The target is holo-[acyl-carrier-protein] synthase from Clostridia.

Target sequence: MIYGIGVDTTSVSRIEKSMKSDSFMRRVFGADELCMFEKKNYSAETVAANFAAKEALSKALGCGIMGFSLCEAQALRGENGVPYYKLSGKLEETIKEKKLRCLLSLTHEGGFATAFAVLEEEEN

Starting nanobody, numbered sequentially along the chain: QVQLVESGGGLVQVGGSLRLSCVVSGSVFEFYWMGWYRQAPGKRREMVADIGIDGDTEYAGSVKGRFTISRDNAKKTSYLQMNNVKPEDTGVYYCRLGDSPRYWGQGTQVTVSS

Co-folded model of the target and the binder:
Amino acid sequence: MIYGIGVDTTSVSRIEKSMKSDSFMRRVFGADELCMFEKKNYSAETVAANFAAKEALSKALGCGIMGFSLCEAQALRGENGVPYYKLSGKLEETIKEKKLRCLLSLTHEGGFATAFAVLEEEEN
Amino acid sequence: QVQLVESGGGLVQVGGSLRLSCVVSGSVFEFYWMGWYRQAPGKRREMVADIGIDGDTEYAGSVKGRFTISRDNAKKTSYLQMNNVKPEDTGVYYCRLGDSPRYWGQGTQVTVSS
Repeated sequence: MIYGIGVDTTSVSRIEKSMKSDSFMRRVFGADELCMFEKKNYSAETVAANFAAKEALSKALGCGIMGFSLCEAQALRGENGVPYYKLSGKLEETIKEKKLRCLLSLTHEGGFATAFAVLEEEEN
Repeated sequence: QVQLVESGGGLVQVGGSLRLSCVVSGSVFEFYWMGWYRQAPGKRREMVADIGIDGDTEYAGSVKGRFTISRDNAKKTSYLQMNNVKPEDTGVYYCRLGDSPRYWGQGTQVTVSS
């Protein structure tokens, strides 16, 4: 059963400006995300998509950005390029307690990045 | 949940000044662009000013040189200083957190009279 859904769209150009801040990069993104950005030459589209993914997840949980630190929700790419969440900290504990599975879709077009998050209940 | 509360609106004479405030609760305010938008009756909501996390600013051409956006991250507050106001500045002013239309305030009315 679907627990919640969330969508967020983020300006690539504004993220590109924010990326100049070391504090933004180190406090918003987790270590695995930063490693991935380095391999992608810090593409503003990729960073914007990952930022949108955190917002989309918070909307799907119904908690807004109050519910977790942004770096606890890492958005990564599998070997096929398919995006997925890697969760940590209190966010991970909440997701496990609620027995939820987090799904992620990403795109960027026309200077914007969009993330779509789905939370579904796990079945035993 | 994130809440945005605008204040400081009211009646102001042409050529006068007004300062709007937007207080944001329950967020990581410092990582988001902030914006001020306005809507006149029967018109689309339009951008007035935006401010980046490090103080970079953007202004609509119609307010450039007259309005100044600022932010105080410690107080989680954005300000719009409106100087030399004109009748066309009349409308409801909205605060926005972030680039998407995710978080909006309820709005504060500004009415410019001669």

Every structure and binding outcome here is a computer prediction, not a measurement.

## Round 1: D56M

Problem: What does D56M, in the binder's CDR2, do to the starting design?

Solution: The variant is predicted to bind more weakly. D56 only grazes target K17, and with methionine the model cannot place the binder reliably. Losing a negative charge near lysine may matter, though so faint a contact explains little. The starting design remains the parent.

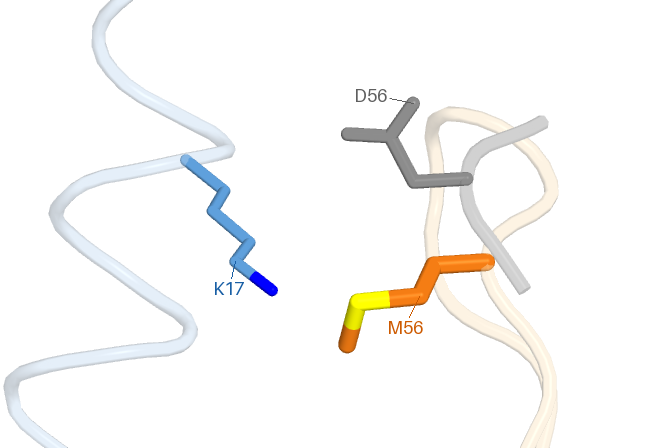
D56M beside target K17, with the old side chain gray, the new one orange and target residues blue. These views use one predicted model apiece and draw its polar contacts as dashes; some don't hold up in repeat predictions, and the text doesn't count them.

## Round 2: D99N

Problem: How does the binder fare with D99N in CDR3?

Solution: The calculation disfavors it. D99 lies against target S11, hydrogen-bonds to its backbone and forms a salt bridge with target R14. Asparagine is similar in shape but neutral, and the binding mode becomes uncertain, perhaps because nothing compensates for the lost bridge. The parent stays.

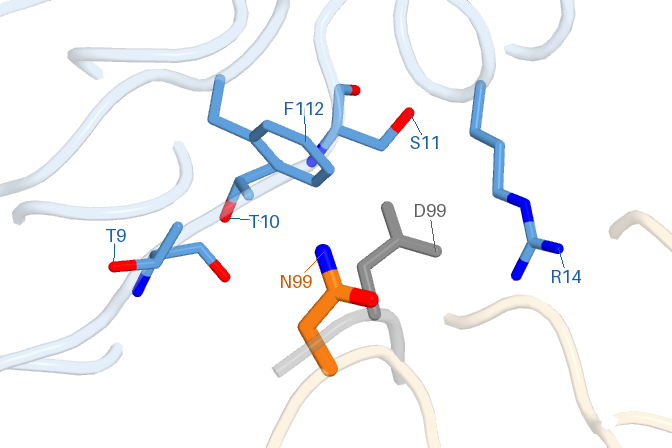
D99N laid onto the parent's pose, near target T10, S11 and R14.

## Round 3: R102Q

Problem: What follows from R102Q in the binder's CDR3?

Solution: This design is expected to be a stronger binder. R102 forms a salt bridge with target E55 but also sits near the positive target K59. Q102 makes no lasting contact, so relief from repulsion may outweigh the lost bridge, even though binder R96 now approaches the like-charged target R14. R102Q is carried forward.

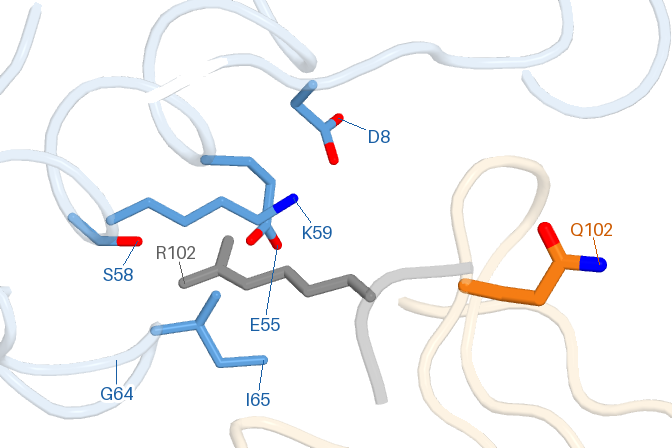
R102Q with target D8, E55, K59 and I65.

## Round 4: I53Q

Problem: How does I53Q in CDR2 compare with the new parent?

Solution: It is far inferior by the score. Binder I53 rests against target S18 and F24, and the glutamine variant has no dependable placement. In this parent, nonpolar contact with the F24 ring may help hold the loop. The substitution is dropped.

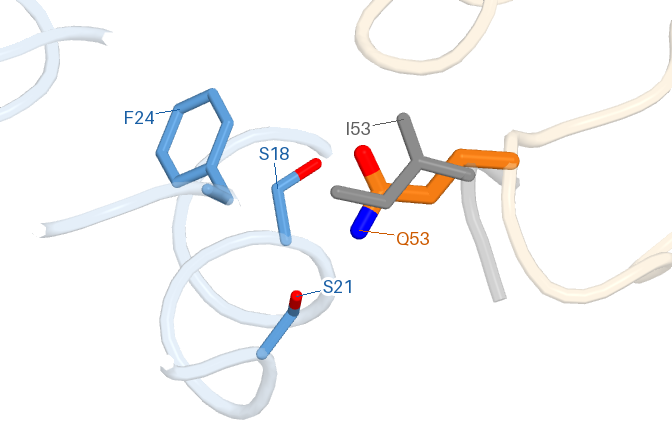
I53Q near target S18, S21 and F24.

## Round 5: D99I

Problem: What happens with D99I in the binder's CDR3?

Solution: Predicted binding is much weaker. Isoleucine can reproduce neither the aspartate's hydrogen bond to the target S11 backbone nor its salt bridge with target R14, and no clear pose emerges. As with asparagine, the loop in this form seems to gain nothing in exchange. The parent is unchanged.

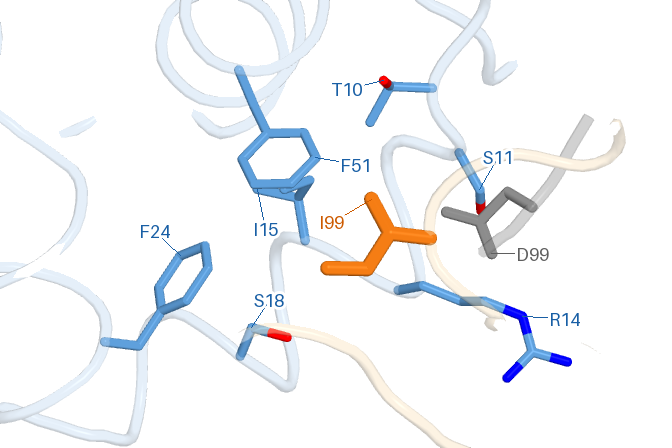
D99I among target S11, R14, I15, F24 and F51.

## Round 6: W33V, D54Y, E58P

Problem: What comes of combining W33V in CDR1 with D54Y and E58P in CDR2?

Solution: The trio is strongly disfavored by the calculation. In the parent, W33 lies along target R14 and K17 and hydrogen-bonds to S18 and the R14 backbone. Binder E58 pairs with the charges of R14 and K17, while D54 just brushes target S21. A large ring and two acids disappear together and the pose becomes unreliable, so no single substitution can be blamed. None is kept.

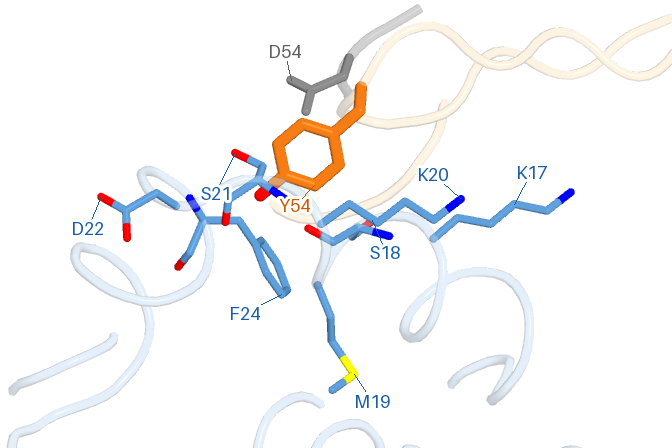
D54Y laid onto the parent's pose, near target K17, S18, K20 and S21.

## Round 7: F31L

Problem: Does F31L in the binder's CDR1 make a difference?

Solution: The score is essentially unchanged. Leucine touches the same target residues as phenylalanine, namely F24, R27 and V28, and binder E30 adds nonpolar contact with R27. An aromatic ring appears unnecessary here. The parent keeps F31.

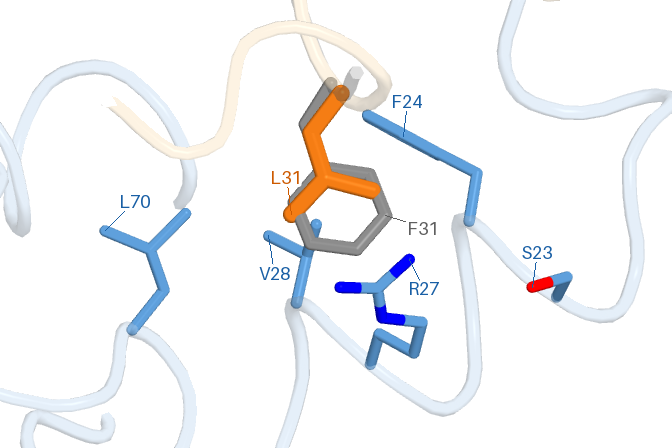
F31L against target F24, R27 and V28.

## Round 8: S27D, I53Q, D54E

Problem: What is the effect of S27D in CDR1 together with I53Q and D54E in CDR2?

Solution: The variant is predicted to bind more tightly. Binder S27 touches target I65, whereas D27 makes a salt bridge and a backbone hydrogen bond with target R27. Q53 gives up target F24 but hydrogen-bonds to S18, and the longer E54 lies against target K20 and S21, where D54 only skimmed S21.

Elsewhere, binder E30 bonds to target S23, D56 settles against K17, F31 exchanges F24 for L70, and D99 leaves S11. Acids plausibly suit these basic surroundings, but the credit is shared. Since I53Q alone is strongly disfavored, its effect seems to depend on its companions. All three enter the parent.

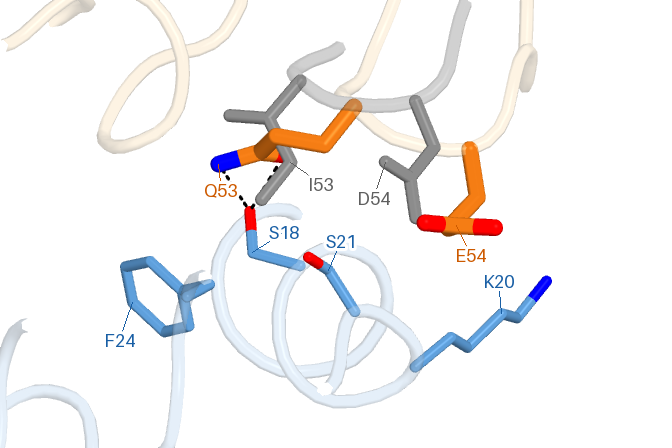
I53Q and D54E with target S18, K20, S21 and F24.

## Round 9: E54Y, D56E, R96M

Problem: How do E54Y and D56E in CDR2 fare alongside R96M in CDR3?

Solution: A much weaker binder is expected. The pose shifts, with binder position 54 moving from target K20 and S21 to R27 and V28. Position 56 leaves target K17 and its salt bridge with K20 for F24. M96 removes a like charge near target R14, and binder D99 regains its bond to the S11 backbone. However, binder D27 loses its bonds to target R27, and binder V28 leaves target M66. These losses probably outweigh the gains, and the parent stands.

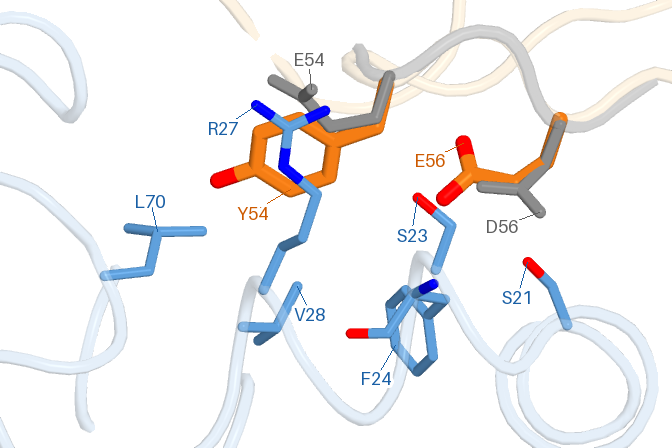
E54Y and D56E near target S21, F24, R27 and V28, with the old binder laid onto the new pose.

## Round 10: D50Q

Problem: What does D50Q do in the binder's CDR2?

Solution: It scores far below the parent. D50 sits against target R14 and forms a salt bridge with it. Glutamine is longer and uncharged, and the model finds no convincing pose, suggesting that this charge pair is an anchor. D50 stays.

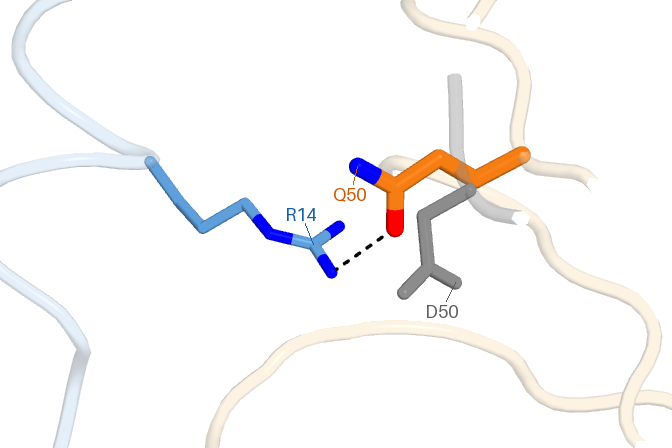
D50Q beside target R14.

## Round 11: F31L

Problem: How does F31L in CDR1 fare in the current parent?

Solution: This time the calculation favors it. Binder F31 touches target R27, V28 and L70, and leucine retains R27 and V28. Binder Y32 also loses its nonpolar contact with target E55. These losses do not explain the gain, though the smaller side chain may fit better after the round 8 substitutions. F31L is adopted.

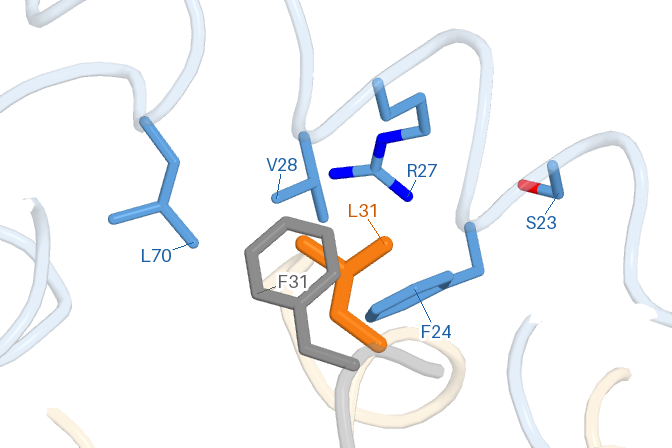
F31L with target R27, V28 and L70.

## Round 12: D56W

Problem: What results from D56W in the binder's CDR2?

Solution: It is predicted to bind far more weakly. D56 touches target K17 and forms a salt bridge with K20, while tryptophan lies against R14 and K17 without that bridge. Binder E54 gains a hydrogen bond to target S21, but E30 loses its bond to S23, W33 loses its bond to the R14 backbone, and binder V28 leaves M66. Bulk seems a poor replacement for charge here, and the parent is retained.

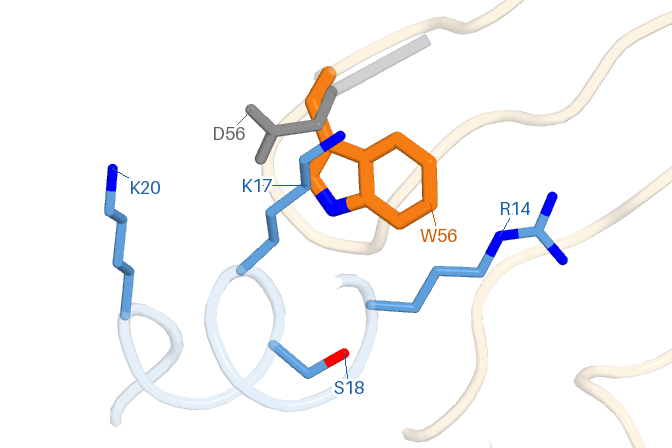
D56W near target R14, K17 and K20.

## Round 13: E54R, D56V, S100N

Problem: What happens when E54R and D56V in CDR2 join S100N in CDR3?

Solution: The calculation heavily disfavors the set. In the parent, E54 and D56 both meet target K20, and S100 hydrogen-bonds to target D8 and K59. The variant cannot be positioned with confidence. Removing two acids and adding arginine beside lysines is a likely cause, although S100N may contribute. All three are discarded.

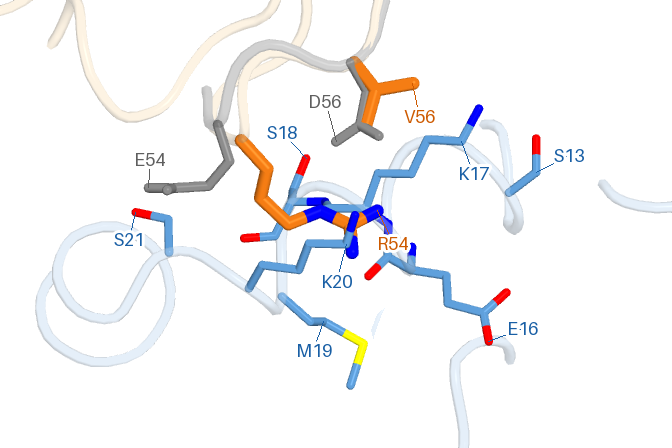
E54R and D56V laid onto the parent's pose, near target K17, K20 and S21.

## Round 14: Q53K

Problem: How does the binder respond to Q53K in CDR2?

Solution: It is expected to be a far weaker binder. Q53 touches and hydrogen-bonds to target S18, whereas lysine leaves the pose unresolved. A positive charge may be unwelcome along a target helix carrying R14, K17 and K20. Q53 remains.

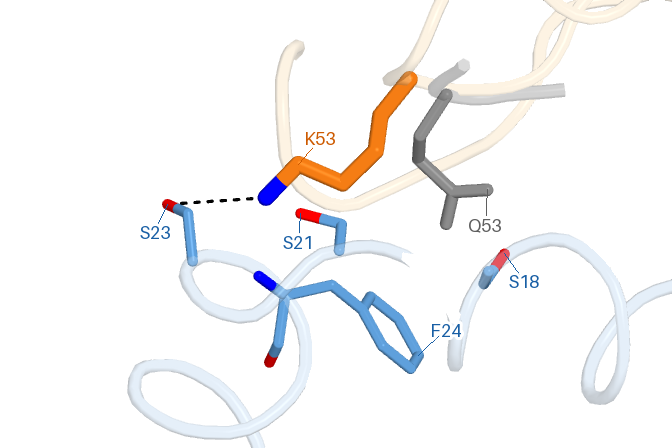
Q53K with target S18, S21 and F24.

## Round 15: Y103W

Problem: What does Y103W change in the binder's CDR3?

Solution: The design is superior by the score. Y103 touches target I65 and hydrogen-bonds to its backbone, while tryptophan forgoes the bond and covers both I65 and M66. Binder V2 and Y32 lose contact with I65, and Y32 loses its bond to target E55. Broader coverage of this hydrophobic loop may more than compensate. W103 joins the parent.

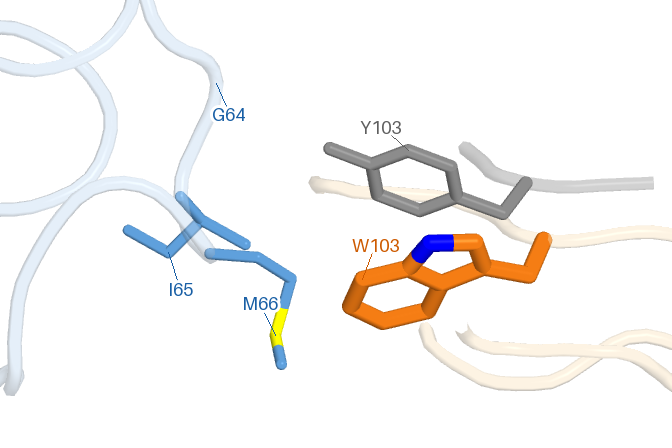
Y103W against target G64, I65 and M66.

## Round 16: D99I, P101S, Q102S

Problem: What do D99I, P101S and Q102S do together in CDR3?

Solution: Tighter binding is predicted. Binder position 99 trades its salt bridge with target R14 for a hydrophobic patch formed by I15, F24 and F51. P101 rests against target E55 and I65, whereas S101 hydrogen-bonds to E55 through both side chain and backbone. Neither residue at 102 makes a persistent contact.

Binder Y32 regains target I65, E58 pairs with K17, and S100 bonds to T10. Meanwhile, E30 loses target S23, L31 loses target V28, and W33 loses its bond to the R14 backbone. D99I alone is strongly disfavored in round 5, so removing the rigid proline may let isoleucine reach the patch, though the parent has also changed since then. All three are carried forward.

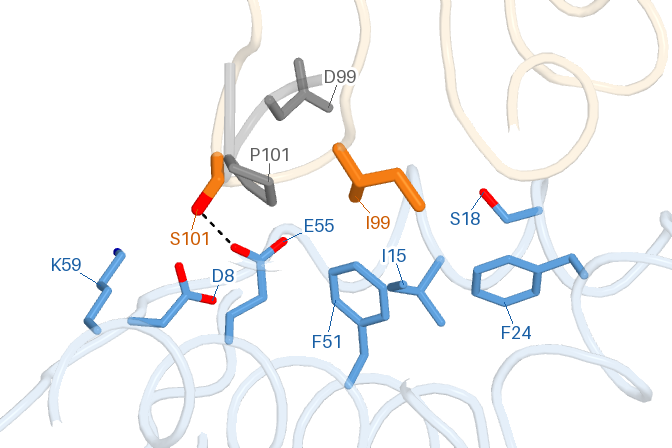
D99I and P101S with target I15, F24, F51 and E55.

## Round 17: L31F

Problem: What is the effect of L31F, which restores phenylalanine to CDR1?

Solution: The reversal is inferior by the score. Binder L31 touches target R27, and phenylalanine adds target V28. However, binder D27 loses its salt bridge and backbone hydrogen bond with R27. The larger ring may disturb that pairing, consistent with leucine being favored only once D27 is present. L31 is kept.

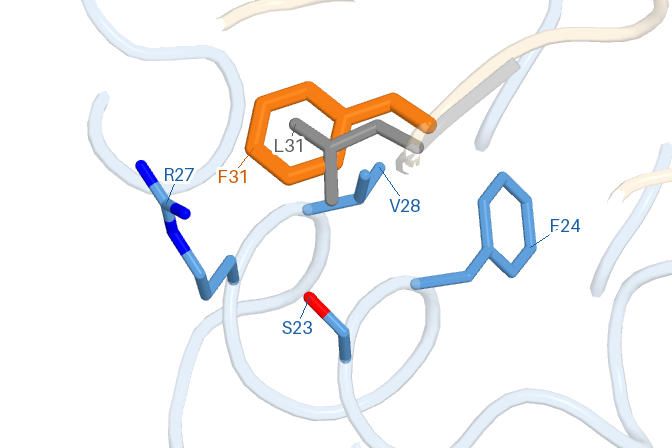
L31F near target F24, R27 and V28.

## Round 18: S101L

Problem: How does S101L in the binder's CDR3 compare with the parent?

Solution: Predicted binding is about the same. Leucine keeps the backbone hydrogen bond to target E55 and replaces serine's side-chain bond with contacts to E55, K59 and I65. The exchange appears even, so S101 stays.

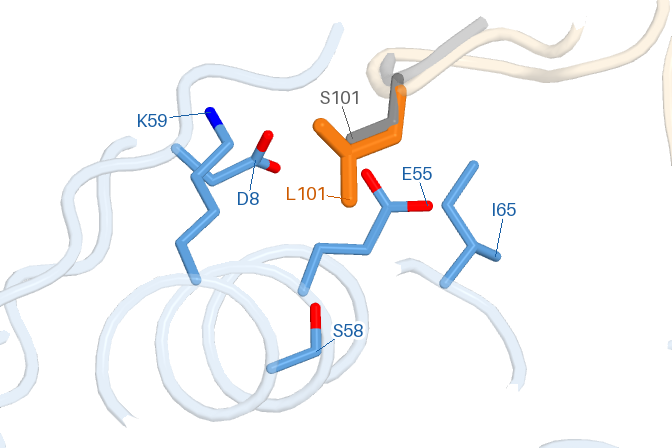
S101L with target E55, K59 and I65.

## What the predictions favor

The best design comes from round 16. It has a confidently modelled interface and is predicted to bind far more tightly than the start.

Final sequence: QVQLVESGGGLVQVGGSLRLSCVVSGDVFELYWMGWYRQAPGKRREMVADIGQEGDTEYAGSVKGRFTISRDNAKKTSYLQMNNVKPEDTGVYYCRLGISSSWWGQGTQVTVSS

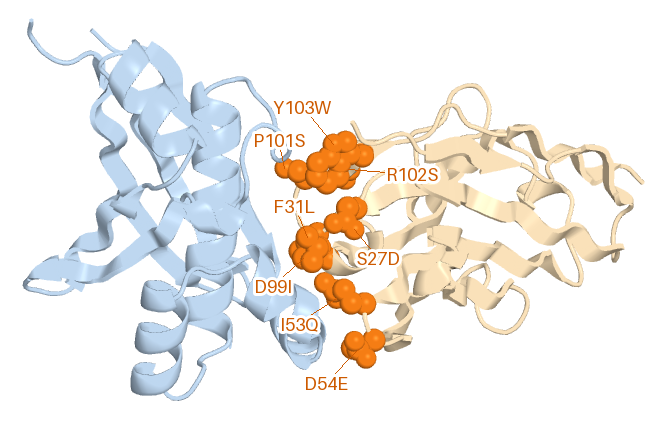
The final complex, with the target pale blue, the binder pale orange and side chains that differ from the start as orange spheres.

The predictions favor acids facing the target's basic helices. Binder D50 pairs with target R14, E58 with R14 and K17, D56 with K20, and D27 and E30 with R27. Of these, D50 and D56 have support from single substitutions. Alongside them, binder W33 covers target R14 and K17, Q53 hydrogen-bonds to S18, and E54 lies against K20 and S21.

Nonpolar side chains suit two other areas. Binder W103 covers target I65 and M66, aided by V2, V28 and Y32. Binder I99 reaches target I15, F24 and F51, but is favored only in the company of other CDR3 substitutions. In that loop, S100 bonds to target D8, T10 and E55, and position 101 accepts serine or leucine, both making a backbone bond to E55.

The calculation argues against removing the acids at binder positions 50 and 56, placing lysine at 53, keeping arginine at 102 near target K59, and using phenylalanine instead of leucine at 31 once D27 is present. At positions 53 and 99, the favored side chain appears to depend on the surrounding residues.